The target is a GFA family protein from Pseudomonadaceae, possibly a single domain of it.

Target sequence (its residues carry no prefix): MAESYRGACHCGLVRFEVSCMPTEVLRCHCAYCRRKGVLWHAITEAQLCIRSGKEHLREYRFGTLKARHYFCQGCGVSTFSRPAVLPESWVVNLMCVDDLQLQRIENTNSTVLH

Starting antibody Fv (heavy chain H: and light chain L:, each numbered sequentially): VH: EVQLQQSGPELVQPGASVKISCKTSGYTENVYFIHWVKQSHGKSLEWIGGINRIIGLTSYKQSFKDKATLTVDKSSSTAYMELNSLTSEDSAVYYCATNDLQYWGQGTLVTVSA VL: DILLTQSPAILSVSPGERVSFSCRASQSSDTYLHWFQQRINGSPRLLIEYDDELASGIPSRFSGSGSGTDFTLTINSVESEDIADYYCQQEYNLRLTFGSGTKLEIK

The predicted pose of the binder on its target:
């Protein structure tokens, strides 16, 4: 079995798992992502498992309306999003994933999107 | 590791109210919900309701909406369940438990005397 | 709400036998089913979470399977310490439901 990492929003209404070790950080500096302060990691559809709280997710779209950004309606925390270019994949907010050494991952493998 | 400590047994008269406490200790960073479960002698487990300790959101089984009231005191890490208008059918052991029922209290026996 | 029906109400087996517990949901959902053990005078204990994932500290003789509306808990080789009541459980829309329970007896 691939190793599983648990994640949640701040209030715990939305809880999920990522079935891979995050090995890189994607920083996006678009106007939306800059204001959210999110550190993304791209994963496949099968690697995200929403364990609870799908009904508490809210969707935000802008611009071309192709990217779908999800956040918890209870606490406002961004969790994961569908990127415009790969609508059947996920980018996960690594700040929501438990027990990650994010600074070490970012120092090792980081990609900046403009 | 999380521990849940419930208040002690209660012997009460019909028509009275009782308030049961559930104190959470240990590593509580990921404790979002406290659920309450009833078990009458020799009977199955019955979920009463739950409370999100971060935002105060409650959910109740329909049959308990007028019977039970769930609250939390964040400063003491203590959840409470108040049962009103007690009858002999309310005599049971009452458990508290955390998210997805991972950690359980020891149970509180409530006996309603005729 | 989803109703969880467990069958049979009582299972009576000899030590070392393989035993299976059935749980049937009244309708299919995209939620997960969990299994709990409760020994006499004890609090319930999580055994299997998310259909088939063994909970921390639970012996490997326990396993879960199934999907949709039909779920099974299996003990590969029953031991005397497995005498207990067993419950299935699901969450739907912030509401939790327990099954009716199955009592395991050892001959």
């Amino acid at each position: 079995m691939a190793e599983s990492y648990r994640g949640a929003c701040h209030c715990g209404l939305v809880r999920f798992e990522v079935s891979c070790m995050p090995t890189e950080v994607l920083r996006c500096h678009c106007a939306y992502c800059r204001r959210k302060g999110v550190l993304w990691h791209a994963i496949t559809e099968a690697q995200l498992c929403i364990r609870s709280g799908k009904e508490h997710l809210r969707e935000y779209r802008f611009g071309t309306l192709k990217a779908r950004h999800y956040f918890c309606q209870g606490c406002g925390v961004s969790t994961f999003s569908r990127p415009a270019v790969l609508p059947e994949s996920w980018v996960v907010n690594l700040m929501c994933v438990d027990d990650l050494q994010l600074q070490r991952i970012e120092n090792t493998n980081s990609t900046v999107l403009h | 590791e999380v521990q849940l400590q419930q208040s002690g047994p209660e012997l009460v008269q019909p028509g009275a109210s009782v308030k049961i406490s559930c104190k959470t200790s240990g590593y509580t960073e990921n404790v979002y919900f406290i659920h309450w479960v009833k078990q009458s002698h020799g009977k199955s487990l019955e979920w009463i309701g739950g409370i999100n300790r971060i935002i105060g959101l409650t959910s109740y089984k329909q049959s308990f909406k007028d019977k039970a009231t769930l609250t939390v005191d964040k400063s003491s890490s203590t959840a409470y369940m108040e049962l009103n208008s007690l009858t002999s059918e309310d005599s049971a052991v009452y458990y508290c438990a955390t998210n997805d029922l991972q950690y359980w209290g020891q149970g509180t026996l409530v006996t309603v005397s005729a | 709400d989803i109703l969880l029906t467990q069958s049979p109400a009582i299972l009576s087996v000899s030590p070392g036998e393989r035993v299976s517990f059935s749980c049937r949901a009244s309708q299919s959902s995209d939620t997960y089913l969990h299994w709990f053990q409760q020994r006499i005078n004890g609090s319930p204990r999580l055994l299997i979470e998310y259909d088939d994932e063994l909970a921390s500290g639970i012996p490997s003789r326990f396993s879960g399977s199934g999907s949709g509306t039909d779920f099974t808990l299996t003990i590969n080789s029953v031991e005397s310490e497995d005498i207990a009541d067993y419950y299935c459980q699901q969450e739907y829309n912030l509401r939790l439901t327990f099954g009716s329970g199955t009592k395991l007896e050892i001959k």

Every structure and binding verdict here is a computed prediction, not a measurement.

Round 1. H:Asn30 in CDR-H1 hydrogen-bonds to Asp98, and L:Leu94 in CDR-L3 packs against Leu13 and His56. Does H:N30K/L:L94M make the antibody a less effective binder?

Result: Yes, it is predicted to be less effective. The variant has no reliable pose, so contacts cannot explain the loss.

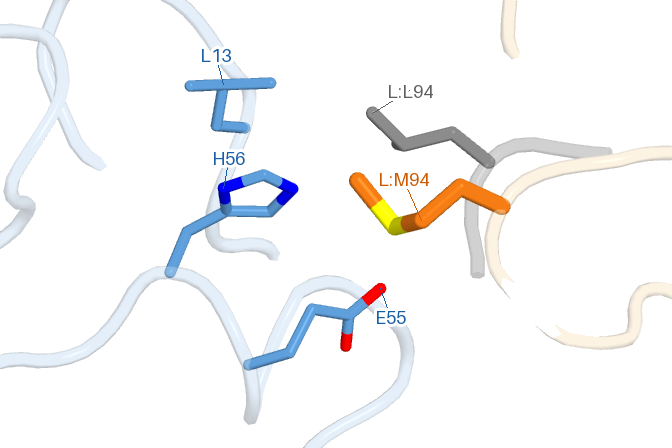
L:L94M overlaid on the earlier pose near Leu13, Glu55 and His56, with the old side chain gray, the new one orange and target residues blue. Only one of the repeated predictions is pictured each time, with dashes for its possible hydrogen bonds; the discussion ignores those that don't recur across predictions.

Round 2. In CDR-H1, H:Tyr32 lies against Ala8, Cys11, Gly12 and Arg15, while H:Phe33 touches Leu13. Is H:Y32F/H:F33P a gain or a loss for binding?

Result: A predicted loss, with the pose uncertain. Proline removes an aromatic ring and constrains the backbone, though the missing tyrosine hydroxyl could also matter.

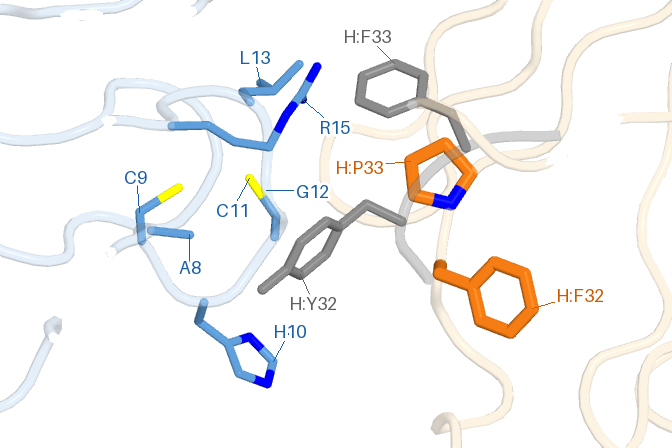
H:Y32F/H:F33P overlaid on the earlier pose near Ala8, Cys11, Leu13 and Arg15.

Round 3. H:Asn30 hydrogen-bonds to Asp98, and L:Asn93 in CDR-L3 grazes Glu55. Would H:N30L/L:N93F damage binding?

Result: It would; predicted binding suffers. No dependable pose emerges, but hydrophobic side chains are plausibly poor partners for these acidic residues.

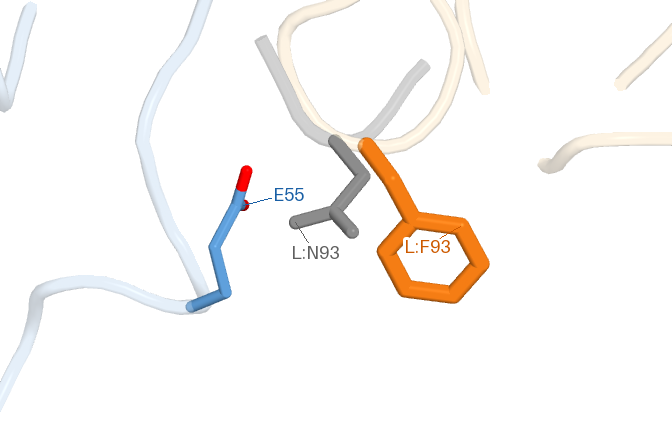
L:N93F overlaid on the earlier pose beside Glu55.

Round 4. H:Asp100 in CDR-H3 forms a salt bridge with Arg15, and L:Leu94 contacts Leu13 and His56. Is binding up, down or flat after H:D100Q/L:L94F?

Result: Down, as modelled, and the placement is doubtful. Neutral glutamine cannot keep the salt bridge, and phenylalanine may be too bulky.

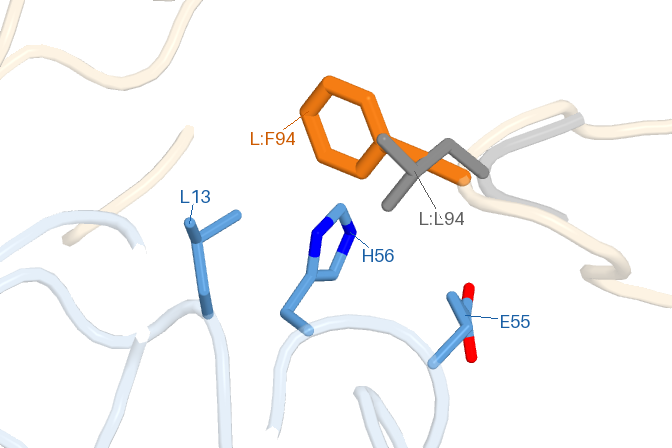
L:L94F with Leu13, Glu55 and His56.

Round 5. The same residues are in play, H:Asp100 pairing with Arg15 and L:Leu94 resting on Leu13 and His56. What is your call on H:D100E/L:L94M: keep, cut or indifferent?

Result: Keep; predicted binding improves, and this becomes the best design so far. H:Glu100 retains the salt bridge, while L:Met94 only brushes Glu55. Glutamate's longer reach may suit Arg15, but the two effects cannot be separated.

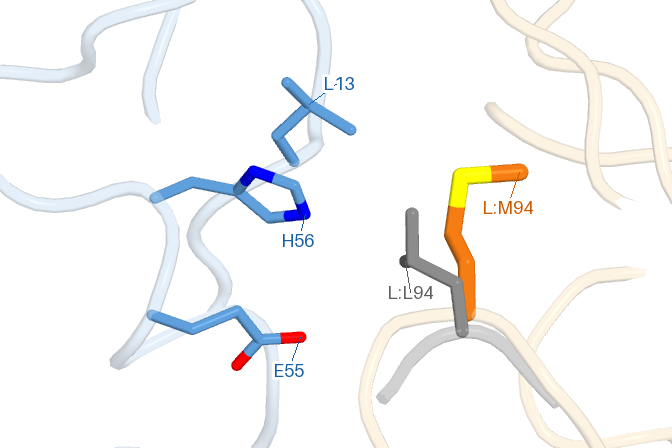
L:L94M with Leu13, Glu55 and His56.

Round 6. H:Tyr27 in CDR-H1 skims Asp99, H:Tyr32 covers Ala8, Cys11, Gly12 and Arg15, and H:Glu100 pairs with Arg15. L:Tyr50 in CDR-L2 packs against Arg51. Does H:Y27K/H:Y32Q/H:E100M/L:Y50R make the binder less effective?

Result: Yes, far less in the prediction, which finds no trustworthy pose. Losing aromatic packing and a salt bridge while setting arginine beside Arg51 offers several possible causes.

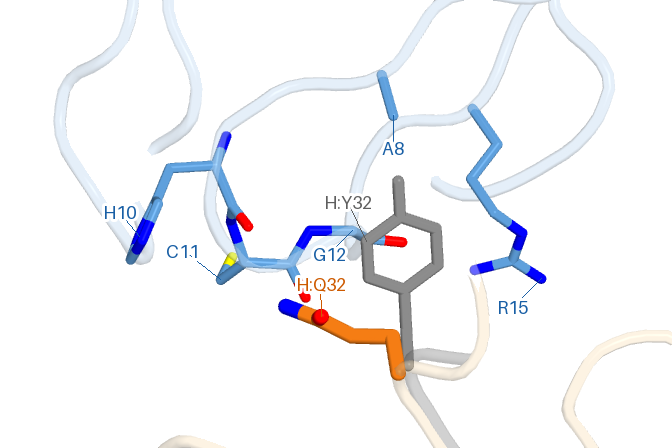
H:Y32Q overlaid on the earlier pose near Ala8, Cys11, Gly12 and Arg15.

Round 7. L:Tyr32 in CDR-L1 and L:Tyr50 both lean on Arg51. Would you count L:Y32D/L:Y50W as a gain or a loss?

Result: Seemingly a loss, by prediction. Yet L:Asp32 forms a salt bridge with Arg51, and L:Trp50 reaches Arg6, Glu17 and Arg51. L:Glu49 also pairs with Arg6, and L:Glu91 hydrogen-bonds to Ser52. These additions do not explain the decline; perhaps Arg51 prefers a ring at L:32.

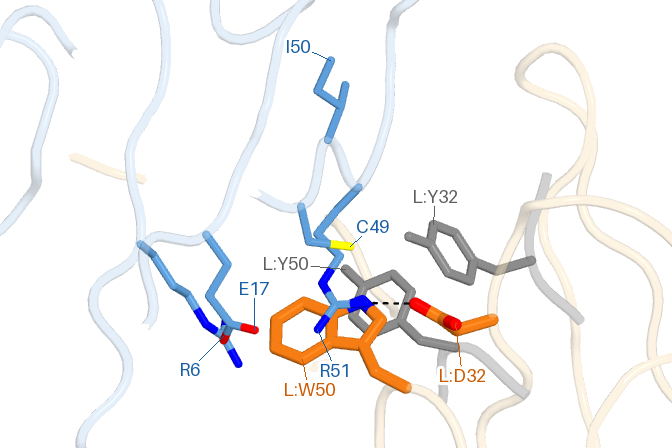
L:Y32D/L:Y50W with Arg6, Glu17 and Arg51.

Round 8. H:Tyr27 lightly touches Asp99, as H:Asn99 in CDR-H3 does Arg15. Is H:Y27R/H:N99G damaging to binding?

Result: It is; computed binding suffers greatly. Neither new residue holds a steady contact, and H:Ile55 and H:Leu57 in CDR-H2 lose Leu13. The original residues may support loop shapes that position other side chains.

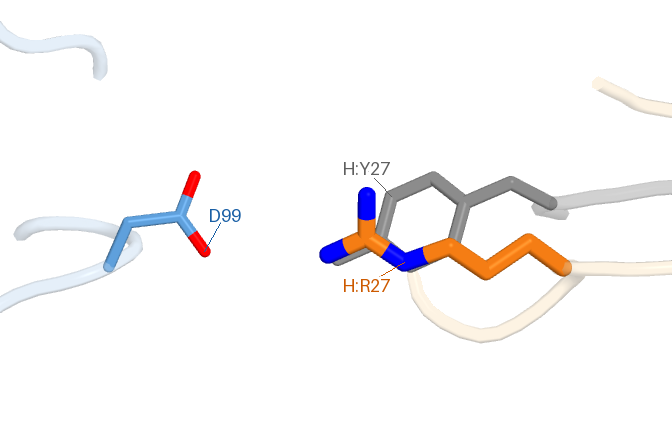
H:Y27R with Asp99.

Round 9. H:Phe33 now packs against Leu13 and Arg15, and L:Tyr50 against Arg51. Does binding go up, down or stay flat after H:F33G/L:Y50W?

Result: Sharply down in the model, with no credible pose. Glycine probably leaves a gap over Leu13, although L:Y50W also featured in an earlier loss.

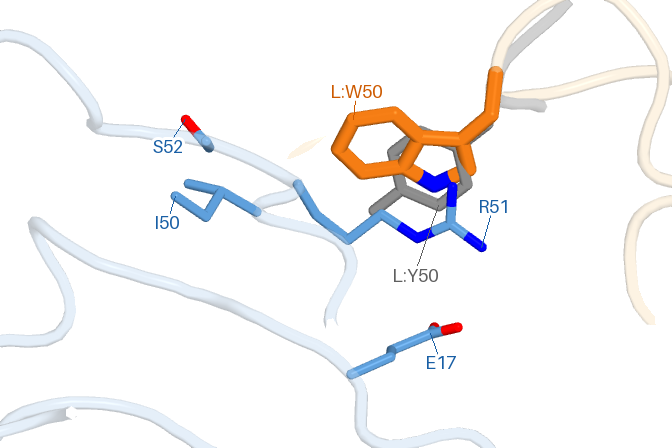
L:Y50W overlaid on the earlier pose near Glu17, Arg51 and Ser52.

Round 10. H:Ile55 touches Cys11 and Leu13. L:Glu53 in CDR-L2 forms a salt bridge with Arg51 but sits near the like-charged Glu17. Keep, cut or indifferent on H:I55H/L:E53D?

Result: Cut; predicted binding worsens. L:Asp53 keeps the bridge and avoids Glu17, but H:His55 retains only Cys11, and H:Leu57 also leaves Leu13. Lost hydrophobic packing may outweigh the relief from repulsion.

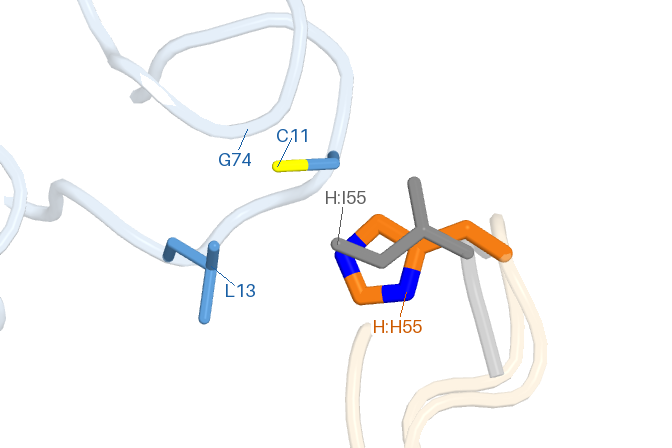
H:I55H with Cys11, Leu13 and Gly74.

Round 11. H:Asn52 in CDR-H2 hydrogen-bonds to the Cys11 backbone, and H:Glu100 pairs with Arg15. Does H:N52S/H:E100F leave the binder less effective?

Result: Yes, it is expected to be much less effective, and its pose is unresolved. Serine may be too short for the hydrogen bond, and phenylalanine cannot form a salt bridge.

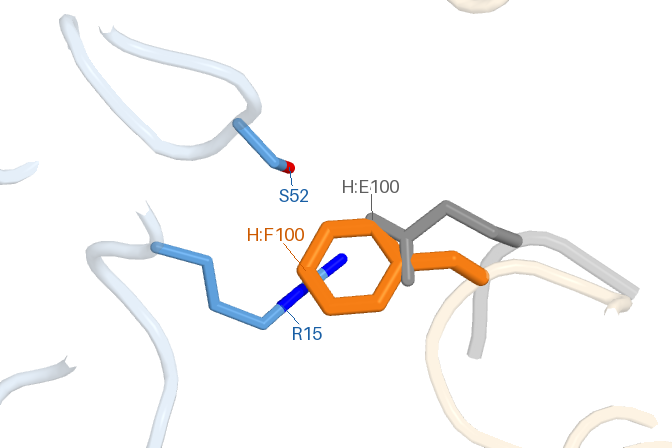
H:E100F overlaid on the earlier pose near Arg15 and Ser52.

Round 12. H:Asn30 hydrogen-bonds to Asp98, and L:Asn93 just reaches Glu55. In your view, is H:N30K/L:N93R a gain or a loss?

Result: A predicted gain, and both mutations carry forward. H:Lys30 packs against Asp98 and forms salt bridges with Asp98 and Asp99, while L:Arg93 still only grazes Glu55. L:Glu49 gains a salt bridge to Arg6, and L:Glu91 a hydrogen bond to Ser52.

Matching charges is a likely reason. However, H:N30K lost in round 1, without H:Glu100 or L:Arg93, so any benefit seems to depend on context.

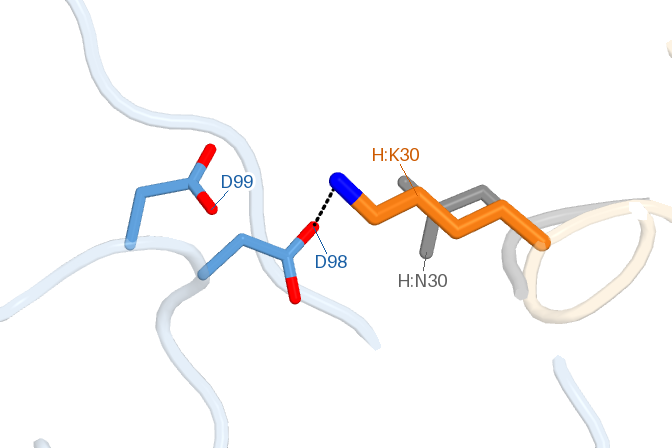
H:N30K with Asp98 and Asp99.

Round 13. H:Tyr32 rests on Ala8, Cys11, Gly12 and Arg15, and H:Phe33 on Leu13. Does H:Y32N/H:F33Y damage binding?

Result: It does, severely, in a prediction that settles on no clear pose. Asparagine probably cannot cover the same surface, and an added hydroxyl may sit poorly against Leu13.

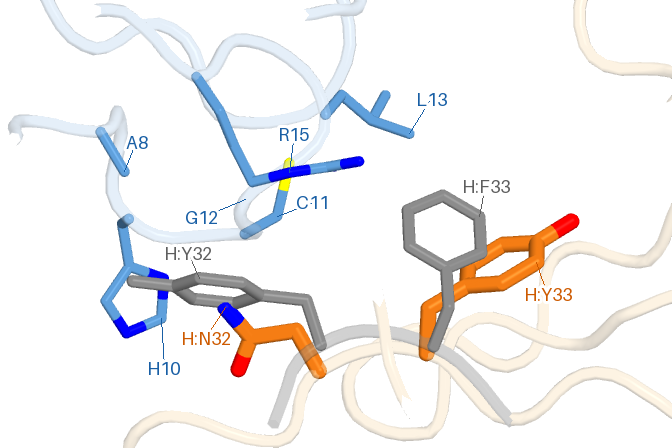
H:Y32N/H:F33Y overlaid on the earlier pose near Ala8, Cys11, Leu13 and Arg15.

Round 14. L:Tyr50 packs against Arg51, and L:Met94 now lies on His56. Up, down or flat: where does L:Y50D/L:M94L take binding?

Result: Down, as computed. L:Leu94 keeps His56, and L:Asp50 pairs with Arg51 but sits near Glu17. L:Glu53 moves away from both Arg51 and Glu17, L:Glu91 gains a salt bridge to Arg15, and H:Ile55 loses Leu13. Aspartate may simply replace an existing bridge at the cost of ring packing.

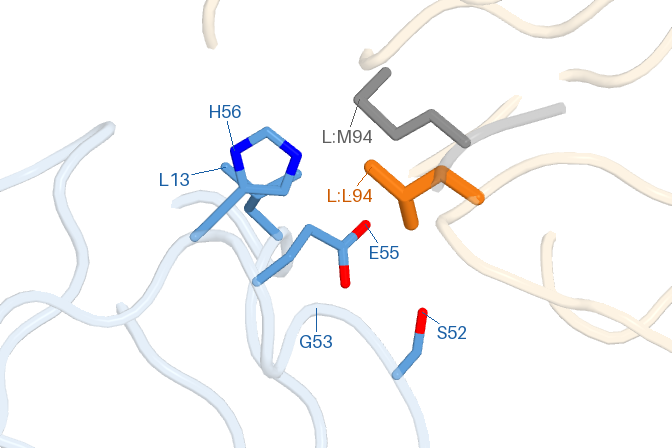
L:M94L with Leu13, Glu55 and His56.

Round 15. L:Tyr50 rests on Arg51, and L:Arg93 brushes Glu55. What is your call on L:Y50D/L:R93G?

Result: Cut; modelled binding worsens greatly, and the pose is unreliable. Besides the lost ring, glycine removes a positive charge near Glu55 and may loosen CDR-L3.

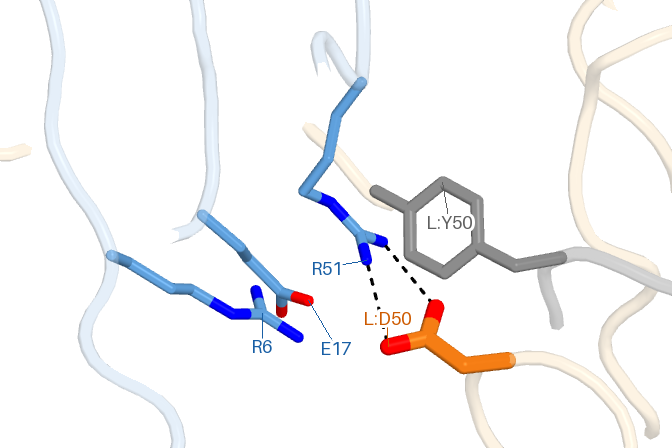
L:Y50D with Arg6, Glu17 and Arg51.

Round 16. H:Asn52 hydrogen-bonds to the Cys11 backbone, and L:Tyr50 contacts Arg51. Does H:N52Y/L:Y50D render the binder less effective?

Result: Yes, it is predicted to be far less effective, with no convincing placement. Tyrosine may crowd the Cys11 loop, though L:Y50D has accompanied other losses too.

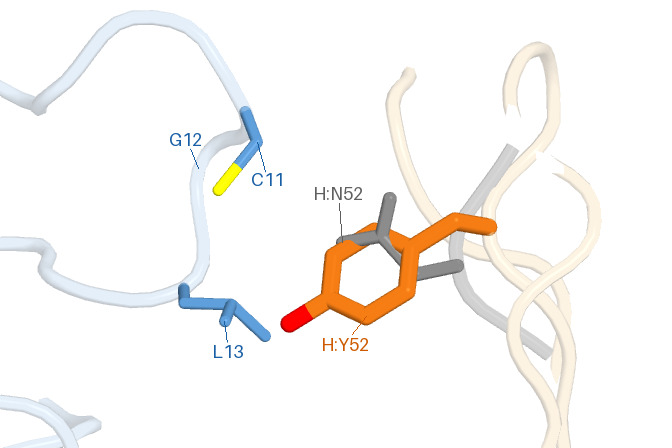
H:N52Y overlaid on the earlier pose near Cys11, Gly12 and Leu13.

Round 17. L:Tyr32 packs against Arg51, and framework residue L:Glu49 pairs with Arg6. L:Leu33 in CDR-L1 and L:Asp51 in CDR-L2 make no lasting target contact. Is L:Y32F/L:L33V/L:E49W/L:D51N a gain or a loss?

Result: Seemingly a gain in predicted binding, and all four mutations are kept. L:Phe32 touches Cys49 as well as Arg51, L:Trp49 packs against Arg6, and L:Glu53 picks up a salt bridge to Arg6. L:Val33 and L:Asn51 make no steady contact. Arg6 now has both a ring and an acid beside it, which may help, though no mutation is isolated.

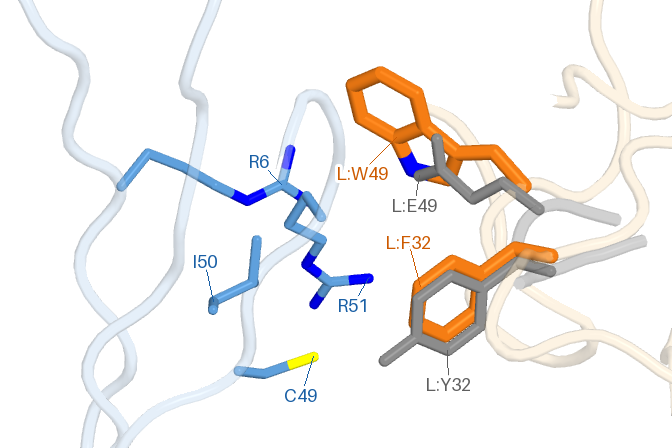
L:Y32F/L:E49W with Arg6, Cys49 and Arg51.

Round 18. H:Lys30 bridges Asp98 and Asp99, H:Phe33 covers Leu13 and Arg15, H:Asn99 skims Arg15, and L:Tyr50 lies on Arg51. Would H:K30R/H:F33Y/H:N99E/L:Y50Q damage binding?

Result: It would; predicted binding suffers badly. H:Arg30 still touches Asp98 but bridges only Asp99. H:Tyr33 and H:Glu99 pack against Arg15, with H:Tyr33 off Leu13, and L:Gln50 merely grazes Glu17, Cys49 and Arg51.

Elsewhere, L:Phe32 loses Arg51, L:Glu53 its Arg6 bridge, and L:Arg93 its packing on Glu55. New contacts from H:Gln102 to Arg6 and L:Trp49 to Arg51 apparently cannot compensate.

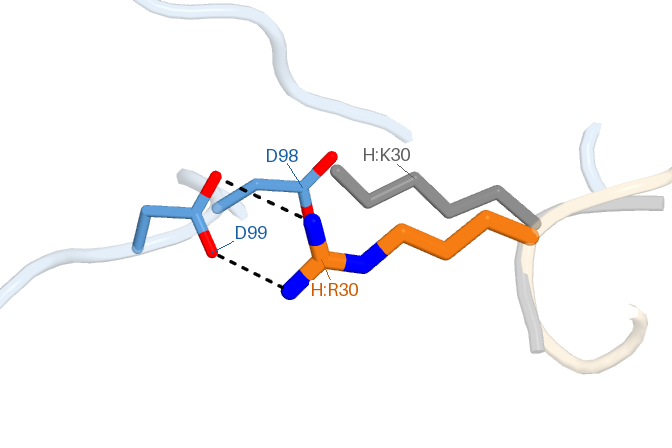
H:K30R with Asp98 and Asp99.

The best design overall comes from round 17 and carries H:N30K/H:D100E/L:Y32F/L:L33V/L:E49W/L:D51N/L:N93R/L:L94M. It is predicted to bind far better than the start, with moderate confidence in the modelled interface.

Final sequence: VH: EVQLQQSGPELVQPGASVKISCKTSGYTEKVYFIHWVKQSHGKSLEWIGGINRIIGLTSYKQSFKDKATLTVDKSSSTAYMELNSLTSEDSAVYYCATNELQYWGQGTLVTVSA VL: DILLTQSPAILSVSPGERVSFSCRASQSSDTFVHWFQQRINGSPRLLIWYNDELASGIPSRFSGSGSGTDFTLTINSVESEDIADYYCQQEYRMRLTFGSGTKLEIK

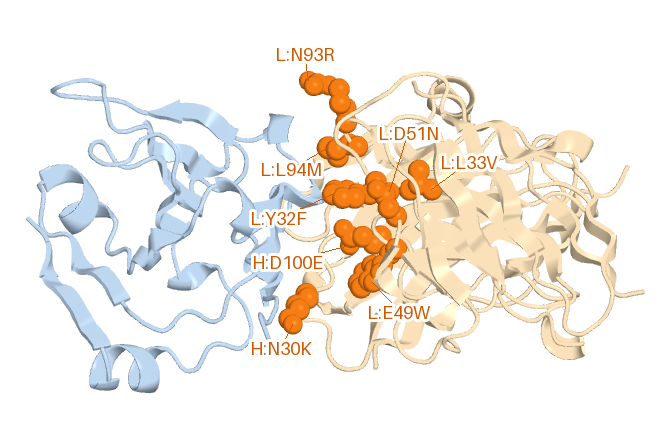
The final complex, with the target pale blue, the binder pale orange and side chains that differ from the start as orange spheres.

Because mutations always came in groups, preferences at single positions remain inferences. Around Cys11 and Leu13, the predictions favor close packing from H:Tyr32, H:Phe33, H:Ile54, H:Ile55 and H:Leu57, with H:Asn52 hydrogen-bonding to the backbone. They favor an acid at H:100 for Arg15, with glutamate in the best design, and lysine at H:30 for Asp98 and Asp99.

On the light chain, they favor rings backed by an acid: L:Phe32 and L:Tyr50 on Arg51, L:Trp49 on Arg6, and L:Glu53 pairing with both arginines. L:Asp30 on Lys54, L:Glu91 on Ser52, L:Arg93 on Glu55 and L:Met94 on His56 complete the interface.

The predictions argue against trading the contacting rings for small or polar side chains, uncovering Leu13, removing the charge at H:100, or putting glycine in these loops. A new salt bridge does not necessarily repay the packing it replaces.